Q: The target is the Ssb-like OB fold domain-containing single-stranded DNA binding protein from Candidatus Bathyarchaeota archaeon.

Target sequence: MPTPQPLEQERYQKKQQIDNLRFGMKGIDVKAKIVEVPPIKPGITRWGTECYVSNAMIADETGSIRLSLWNKQIDKVRVGDEVELTNCSVSRFAGQPQLRLRRKSTMSVINHLQREAS

Starting nanobody binder, numbered sequentially: QVQLQESGGGLVQPGGSLRLSCAASGSTSSIVIMGWYRQAPGKQRELVAAIISGGRTKYADSVKGRFTISRDNAKNTVYLQMNSLKPEDTAVYYCTAELFGERGDYWGQGTQVTVSS

Modelled complex:
């Protein structure tokens, strides 16, 4: 007799759809389209080095979530790209879930190019 | 894989309203973004409004507060409610869709909106 359903906890420990993301989740993988990359905000780290942040928006067919991109990460993506993210965590930002890249996370741009502009 | 059919365009006086509809058919379960672009004669095409999976919306600054995008998931139809129309809103309006896992956009044939006395 087959096991009827995988546990919900097992599903979000690997690849997850965006509408399943909840605060506190860790070690999750997400595949999504970059839908917005706002202008960068310059800043200084607590160690005195320059940094740049963009709070991008990513989406799949189920929902959307904010993704903070830092420094060179910003230059790796354009609106319309699909990305595969690994080992991410979900944190809270202004009362809403936000996806975070951690030290061991990866972001890979899948070879899906936006059509020529216009 | 996806076909887009616009309707609802026409001639309207300044200050008037129109509601555009765009019905999507085909492989609609992969749609991530639906939206509207417009192009006036002699001008570049511009984004008007978009609705993203999960319901987040985005608007051009020139239409904020006057236009509202919405989606009826059961009908795979997106709407653009256009209020307080101005002559500068005159353009061909195109429905667009972006799918997860595919390159590029799908585009409708366009519907003319003319705002004139």
């Amino acid at each position: 007799m087959p096991t009827p359903q995988p546990l919900e906890q097992e599903r979000y420990q690997k690849k997850q759809q965006i509408d399943n993301l909840r605060f506190g989740m860790k070690g999750i993988d997400v595949k999504a389209k970059i839908v917005e990359v706002p202008p960068i905000k310059p800043g200084i780290t607590r160690w005195g080095t320059e940094c740049y942040v963009s709070n991008a928006m990513i989406a799949d067919e189920t929902g959307s979530i904010r993704l903070s991109l830092w420094n060179k990460q910003i230059d790796k993506v354009r609106v319309g790209d699909e990305v595969e993210l690994t080992n991410c965590s979900v944190s809270r930002f202004a009362g809403q879930p936000q996806l975070r890249l951690r030290r061991k996370s990866t972001m890979s741009v899948i070879n899906h190019l936006q059509r020529e502009a216009s | 894989q996806v076909q887009l059919q616009e309707s609802g365009g026409g001639l309207v006086q300044p200050g008037g309203s129109l509601r555009l509809s765009c019905a999507a058919s085909g492989s609609t379960s992969s749609i991530v973004i639906m939206g509207w672009y417009r192009q006036a004669p002699g001008k570049q095409r511009e984004l008007v409004a978009a609705i993203i999976s999960g319901g987040r919306t985005k608007y051009a600054d020139s239409v904020k507060g006057r236009f509202t995008i919405s989606r009826d998931n059961a009908k795979n139809t997106v709407y653009l409610q256009m209020n307080s129309l101005k002559p500068e809103d005159t353009a061909v309006y195109y429905c667009t869709a972006e799918l997860f896992g595919e390159r590029g956009d799908y585009w409708g044939q366009g519907t003319q909106v003319t705002v004139s006395s």

A: All structures and outcomes here are computed rather than measured.

Q: Binder Gly55, in CDR2, has no steady target contact. Real talk, is asparagine in its place bad news for binding?

A: No, the prediction is neutral news, so the parent sequence stays. Asparagine finds no steady partner either, which may explain it, though CDR3 gains contacts with target Asn111 and Arg115.

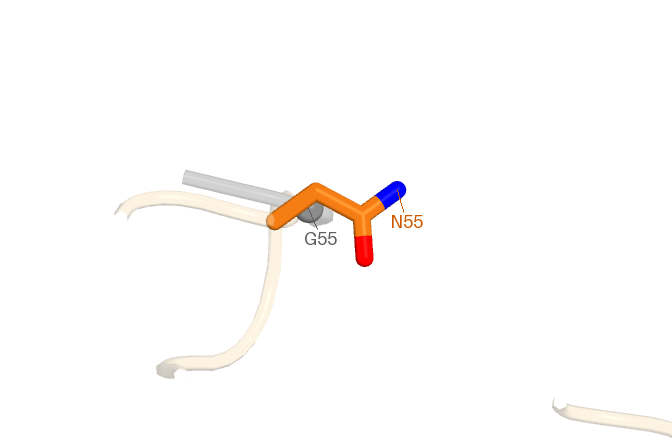
Asparagine (orange) in place of binder Gly55 (gray), with no target residue (otherwise blue) near enough to draw. Only one of the repeated predictions is pictured each time, with dashes for its possible hydrogen bonds; the text counts only contacts that most of the models share.

Q: Binder Val32, in CDR1, rests against target Ala59 and Asp60. Binder Ser53, in CDR2, hydrogen-bonds to the target backbone at Asp60, Glu61 and Ser64. Tell me whether proline in place of Val32 plus threonine in place of Ser53 affects binding.

A: It seems to: predicted binding weakens sharply, and no reliable complex emerges. Proline's rigidity or threonine's branching could be responsible.

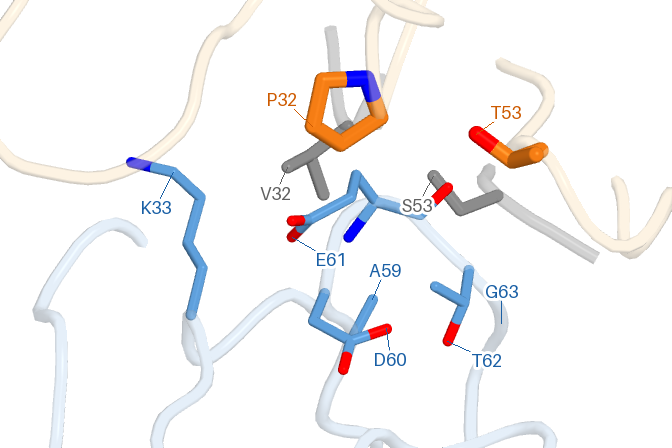
Proline and threonine in place of binder Val32 and Ser53, overlaid on the parent's pose near target Lys33 and Ala59 to Gly63.

Q: How does arginine alone in place of that hydrogen-bonding Ser53 stack up against the parent sequence?

A: Far behind it in predicted binding, with no dependable pose. Arginine may be too long to fit against this target loop.

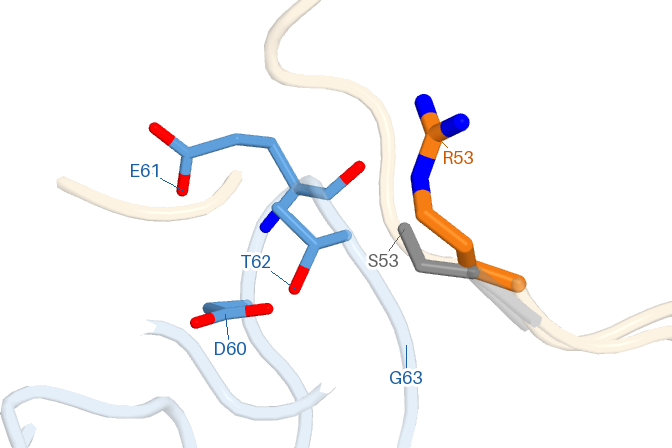
Arginine in place of binder Ser53, near target Asp60 to Gly63.

Q: Binder Ile33, in CDR1, touches target Val35, and the backbone of binder Gly101, in CDR3, hydrogen-bonds to target Glu82. Are alanine in place of Ile33 and tyrosine in place of Gly101 likely to make the binder stickier?

A: No, likely much less sticky, and its placement becomes uncertain. Lost packing or a crowded CDR3 could explain it, but neither edit is isolated.

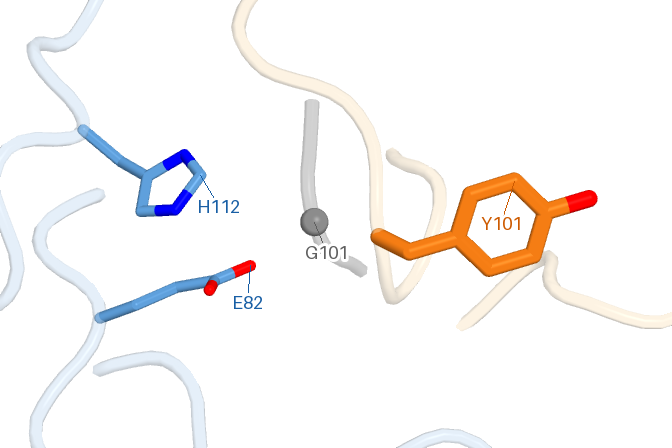
Tyrosine in place of binder Gly101, overlaid on the parent's pose near target Glu82 and His112.

Q: Binder Ser53 bonds to the target backbone, while binder Arg56 lies against target Met57, near the likewise positive target Arg66. Do isoleucine in place of Ser53 and proline in place of Arg56 give better affinity?

A: Yes, better predicted affinity, and both enter the parent sequence. Ile53 covers target Glu61, Thr62 and Gly63 and keeps a backbone bond to Ser64, while Pro56 still meets target Met57. Binder Leu99 and Phe100 also gain contacts. Added packing and relief of charge repulsion may both contribute.

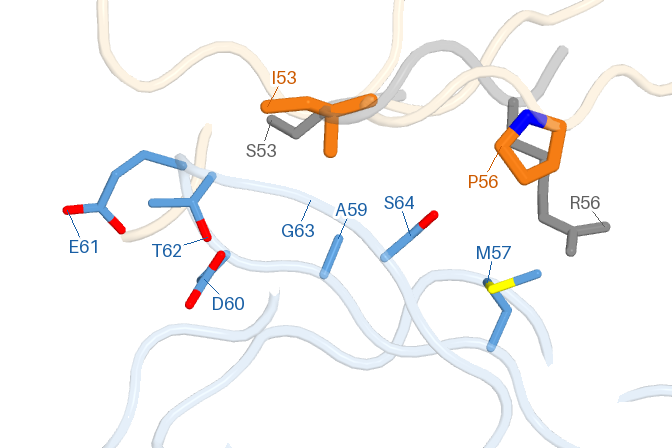
Isoleucine and proline in place of binder Ser53 and Arg56, near target Met57 and Ala59 to Ser64.

Q: Binder Phe100, in CDR3, nestles among target Lys31, Ala32, Asp60, Glu61 and Glu82. Is tryptophan in its place bad news?

A: Yes, predicted binding suffers badly, leaving no trustworthy pose. The larger ring probably overfills the site.

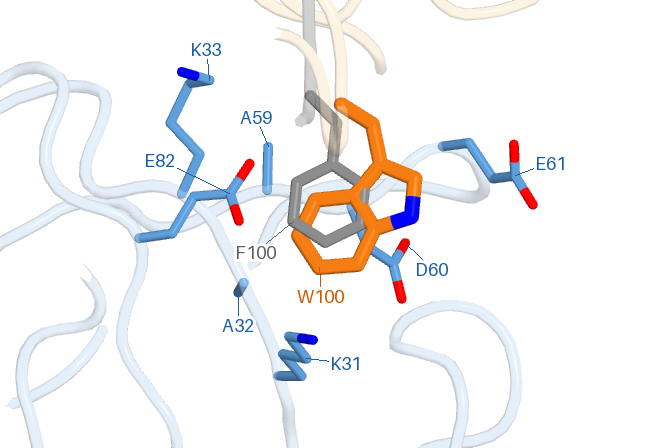
Tryptophan in place of binder Phe100, near target Lys31, Glu61 and Glu82.

Q: Binder Leu99 bonds through its backbone to target Lys33. Tell me whether isoleucine in place of Leu99, together with tryptophan in place of Phe100, affects binding.

A: It seems to: modelled binding weakens greatly, again without a reliable complex. Isoleucine apparently cannot make room for tryptophan.

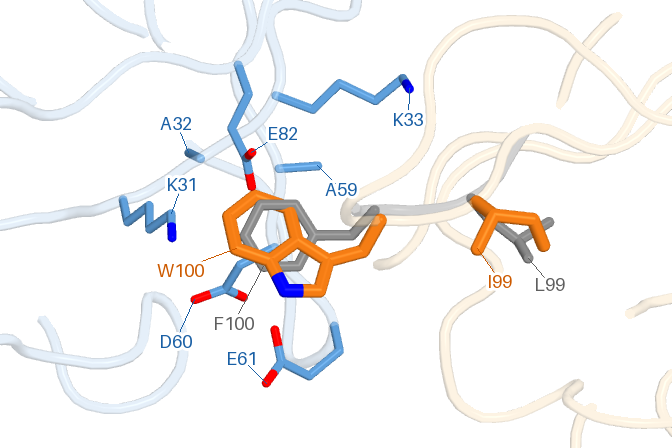
Isoleucine and tryptophan in place of binder Leu99 and Phe100, near target Lys31, Lys33 and Glu82.

Q: With those acidic target residues around binder Phe100, how does arginine in its place compare with the parent sequence?

A: Behind it in predicted binding. Arginine forms salt bridges with target Glu61 and Glu82, but binder Ile53 loses contact with target Glu61 and Thr62. Charge pairing seems a poor substitute for the ring's fit.

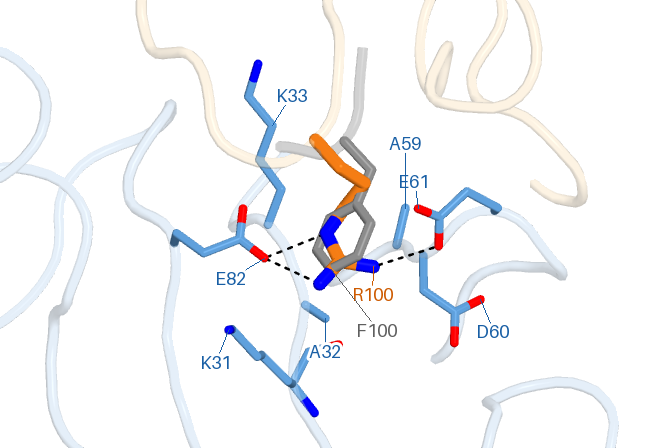
Arginine in place of binder Phe100, near target Lys31, Glu61 and Glu82.

Q: Is leucine in place of binder Ile33, which leans on target Val35, likely to make the binder stickier?

A: Yes, likely stickier, and the edit is kept. Leucine only grazes Val35, but binder Ile52 now reaches target Met57. The different branching may let neighbouring residues settle better.

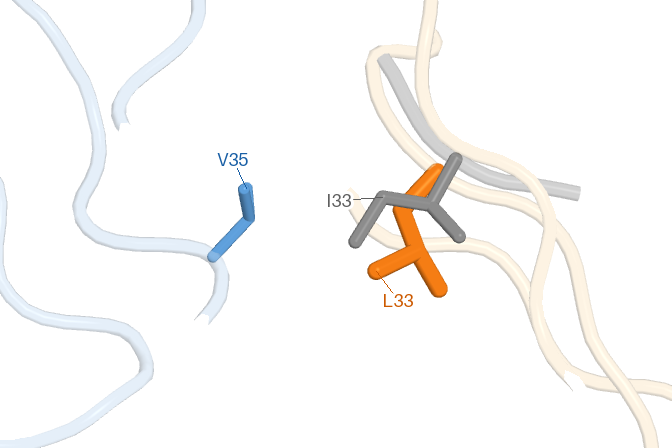
Leucine in place of binder Ile33, near target Val35.

Q: Binder Lys58, in CDR2, hydrogen-bonds to the backbone of target Val35. Does isoleucine in its place give better affinity?

A: No, poorer predicted affinity. Isoleucine rests against target Glu36 without that bond, and binder Ile53 loses touch with target Thr62. Those losses may matter in this parent sequence.

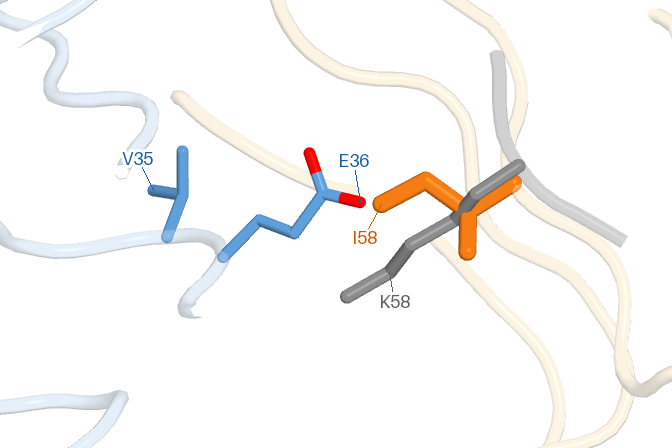
Isoleucine in place of binder Lys58, near target Val35 and Glu36.

Q: Binder Glu98, in CDR3, only brushes target Lys33 and Val35. Real talk, is serine in its place bad news?

A: No, good news: predicted binding rises, and serine joins the parent sequence. It hardly reaches Lys33, so the contacts don't explain the gain.

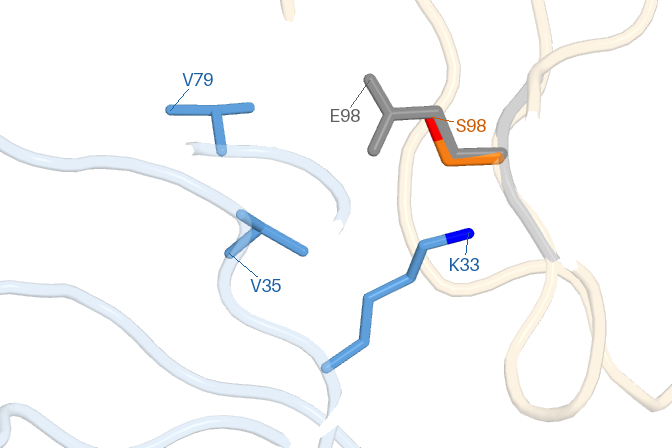
Serine in place of binder Glu98, near target Lys33, Val35 and Val79.

Q: Binder Lys58 now forms a salt bridge with target Glu36, and the backbone of binder Asp105 bonds to target Arg115. Tell me whether isoleucine in place of Lys58 plus glutamate in place of Asp105 affects binding.

A: It seems to: computed binding weakens. Ile58 touches Glu36 without pairing charges, Glu105 skims target Val79 and Gly80, and CDR3 loses contacts with Arg115. Either edit could be responsible.

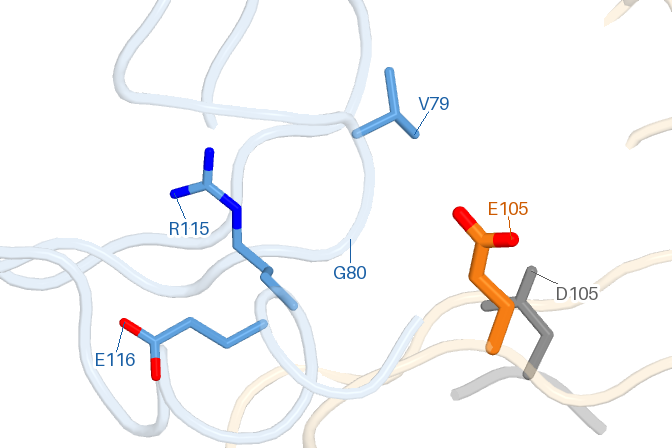
Glutamate in place of binder Asp105, near target Val79, Gly80 and Arg115.

Q: Binder Ile53 lies over target Thr62 and Gly63, and binder Phe100 sits among target Lys31, Glu61 and Glu82. How does alanine in place of Ile53 with histidine in place of Phe100 stack up?

A: Behind the parent sequence, by prediction. Alanine loses Thr62, histidine hydrogen-bonds to Lys31, Glu61 and Glu82, and CDR3 lets go of target Arg115. The polar bonds may not repay the reduced nonpolar packing.

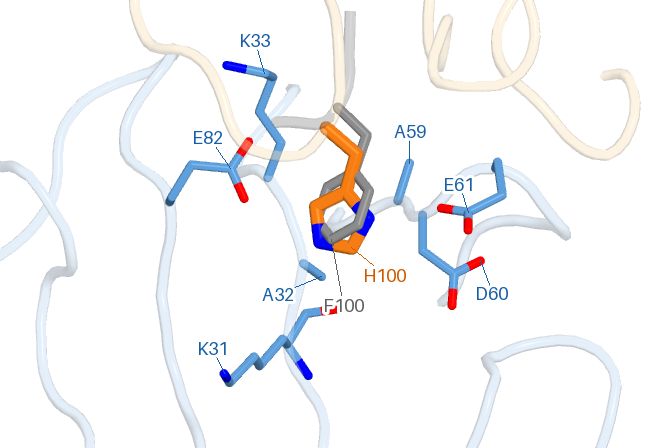
Histidine in place of binder Phe100, near target Lys31, Glu61 and Glu82.

Q: At those same sites, are glycine in place of Ile53 and leucine in place of Phe100 likely to make the binder stickier?

A: No, likely less sticky. Glycine gives up target Thr62 and Gly63, while leucine gains target Lys33 but loses Asp60 and Glu61. Either may leave its site underfilled.

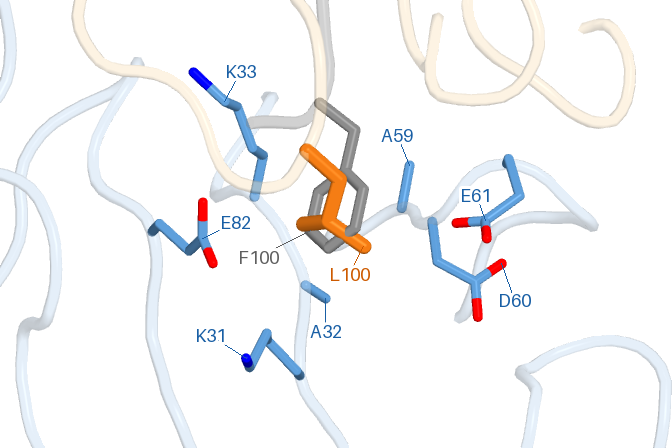
Leucine in place of binder Phe100, near target Lys31, Lys33 and Glu82.

Q: Binder Gly55 now bonds through its backbone to target Ser64, and binder Lys58 pairs with target Glu36. Do asparagine in place of Gly55 and isoleucine in place of Lys58 give better affinity?

A: Yes, better predicted affinity, and both carry forward. Asn55 has no steady partner and Ile58 simply touches Glu36, so the contacts leave this unexplained. Singly, in earlier parent sequences, these edits come out neutral and harmful respectively, which suggests that context matters.

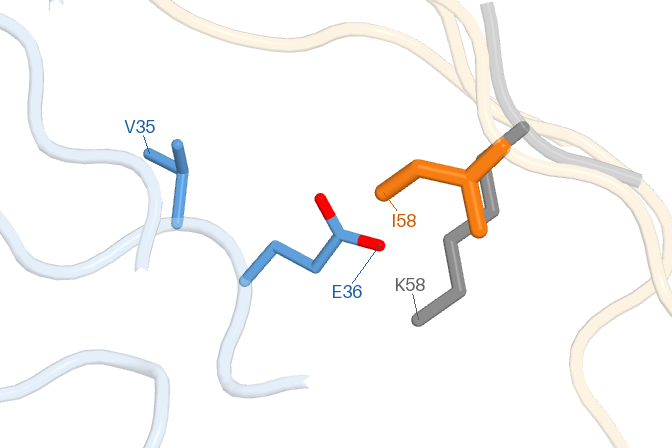
Isoleucine in place of binder Lys58, near target Val35 and Glu36.

Q: Binder Ile53 covers target Glu61 to Gly63 and bonds to target Ser64. Is leucine in its place bad news?

A: Yes, predicted binding suffers. Leucine keeps the same partners, so the cause may be a finer difference in shape.

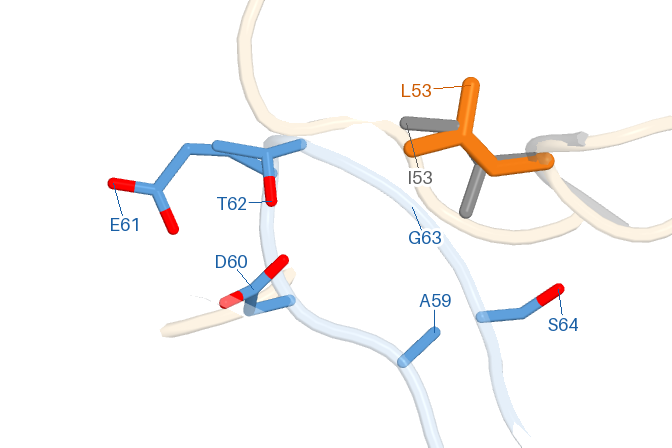
Leucine in place of binder Ile53, near target Ala59 to Ser64.

Q: Binder Ile58 rests on target Glu36. Tell me whether arginine in place of Ile58, along with that leucine in place of Ile53, affects binding.

A: It seems to: predicted binding weakens sharply, although leucine keeps its contacts and arginine forms a salt bridge with Glu36. Leucine alone costs less, so arginine appears to add harm that the contacts don't explain.

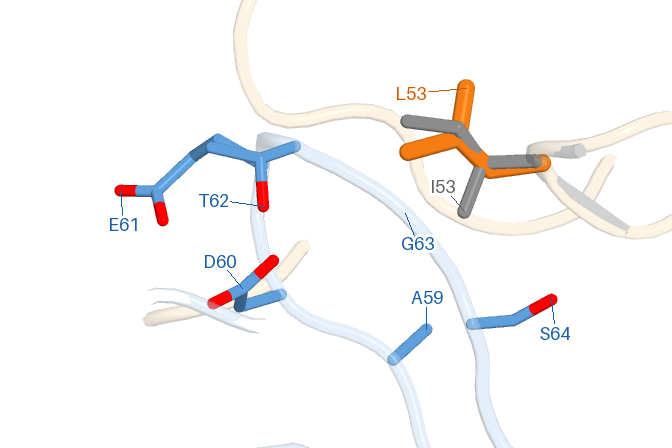
Leucine in place of binder Ile53 in the paired variant, near target Ala59 to Ser64.

Q: Which design comes out best overall?

A: The one carrying Leu33, Ile53, Asn55, Pro56, Ile58 and Ser98. It is predicted to bind far better than the start, with a confidently modelled interface.

Its sequence: QVQLQESGGGLVQPGGSLRLSCAASGSTSSIVLMGWYRQAPGKQRELVAAIIIGNPTIYADSVKGRFTISRDNAKNTVYLQMNSLKPEDTAVYYCTASLFGERGDYWGQGTQVTVSS

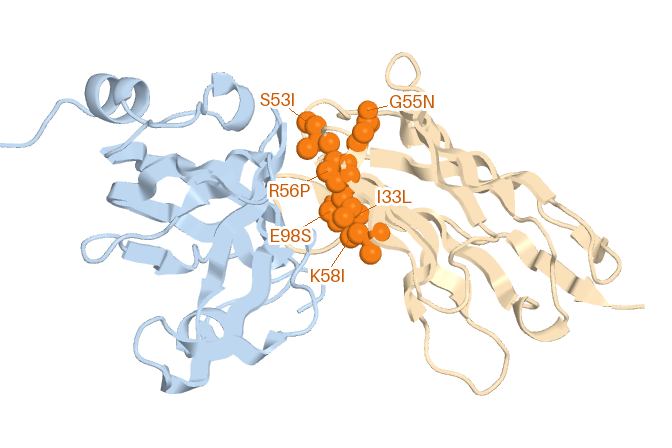
The whole final complex, with the target pale blue, the binder pale orange and the changed side chains as orange spheres.

Q: What does this target want from a binder?

A: The predictions favor closely fitting nonpolar side chains, despite the target's many charges. They prefer phenylalanine at binder position 100, among target Lys31, Ala32, Asp60, Glu61 and Glu82, and isoleucine at binder position 53, over target Glu61 to Gly63.

Binder Val32, Ile52, Pro56 and Ile58 extend that packing across the target's strands, although Ile58 is favored only in the variant that also has Asn55. The CDR3 backbone supplies hydrogen bonds to target Lys33 and Glu82. At the fringe, leucine suits binder position 33 and the small serine suits 98.

The predictions argue against tryptophan or arginine at binder position 100, arginine or leucine at 53, and shrinking both residues together. They also discourage adding arginine at 58 or 100 just for a salt bridge, since shape appears to count for more here than charge pairing.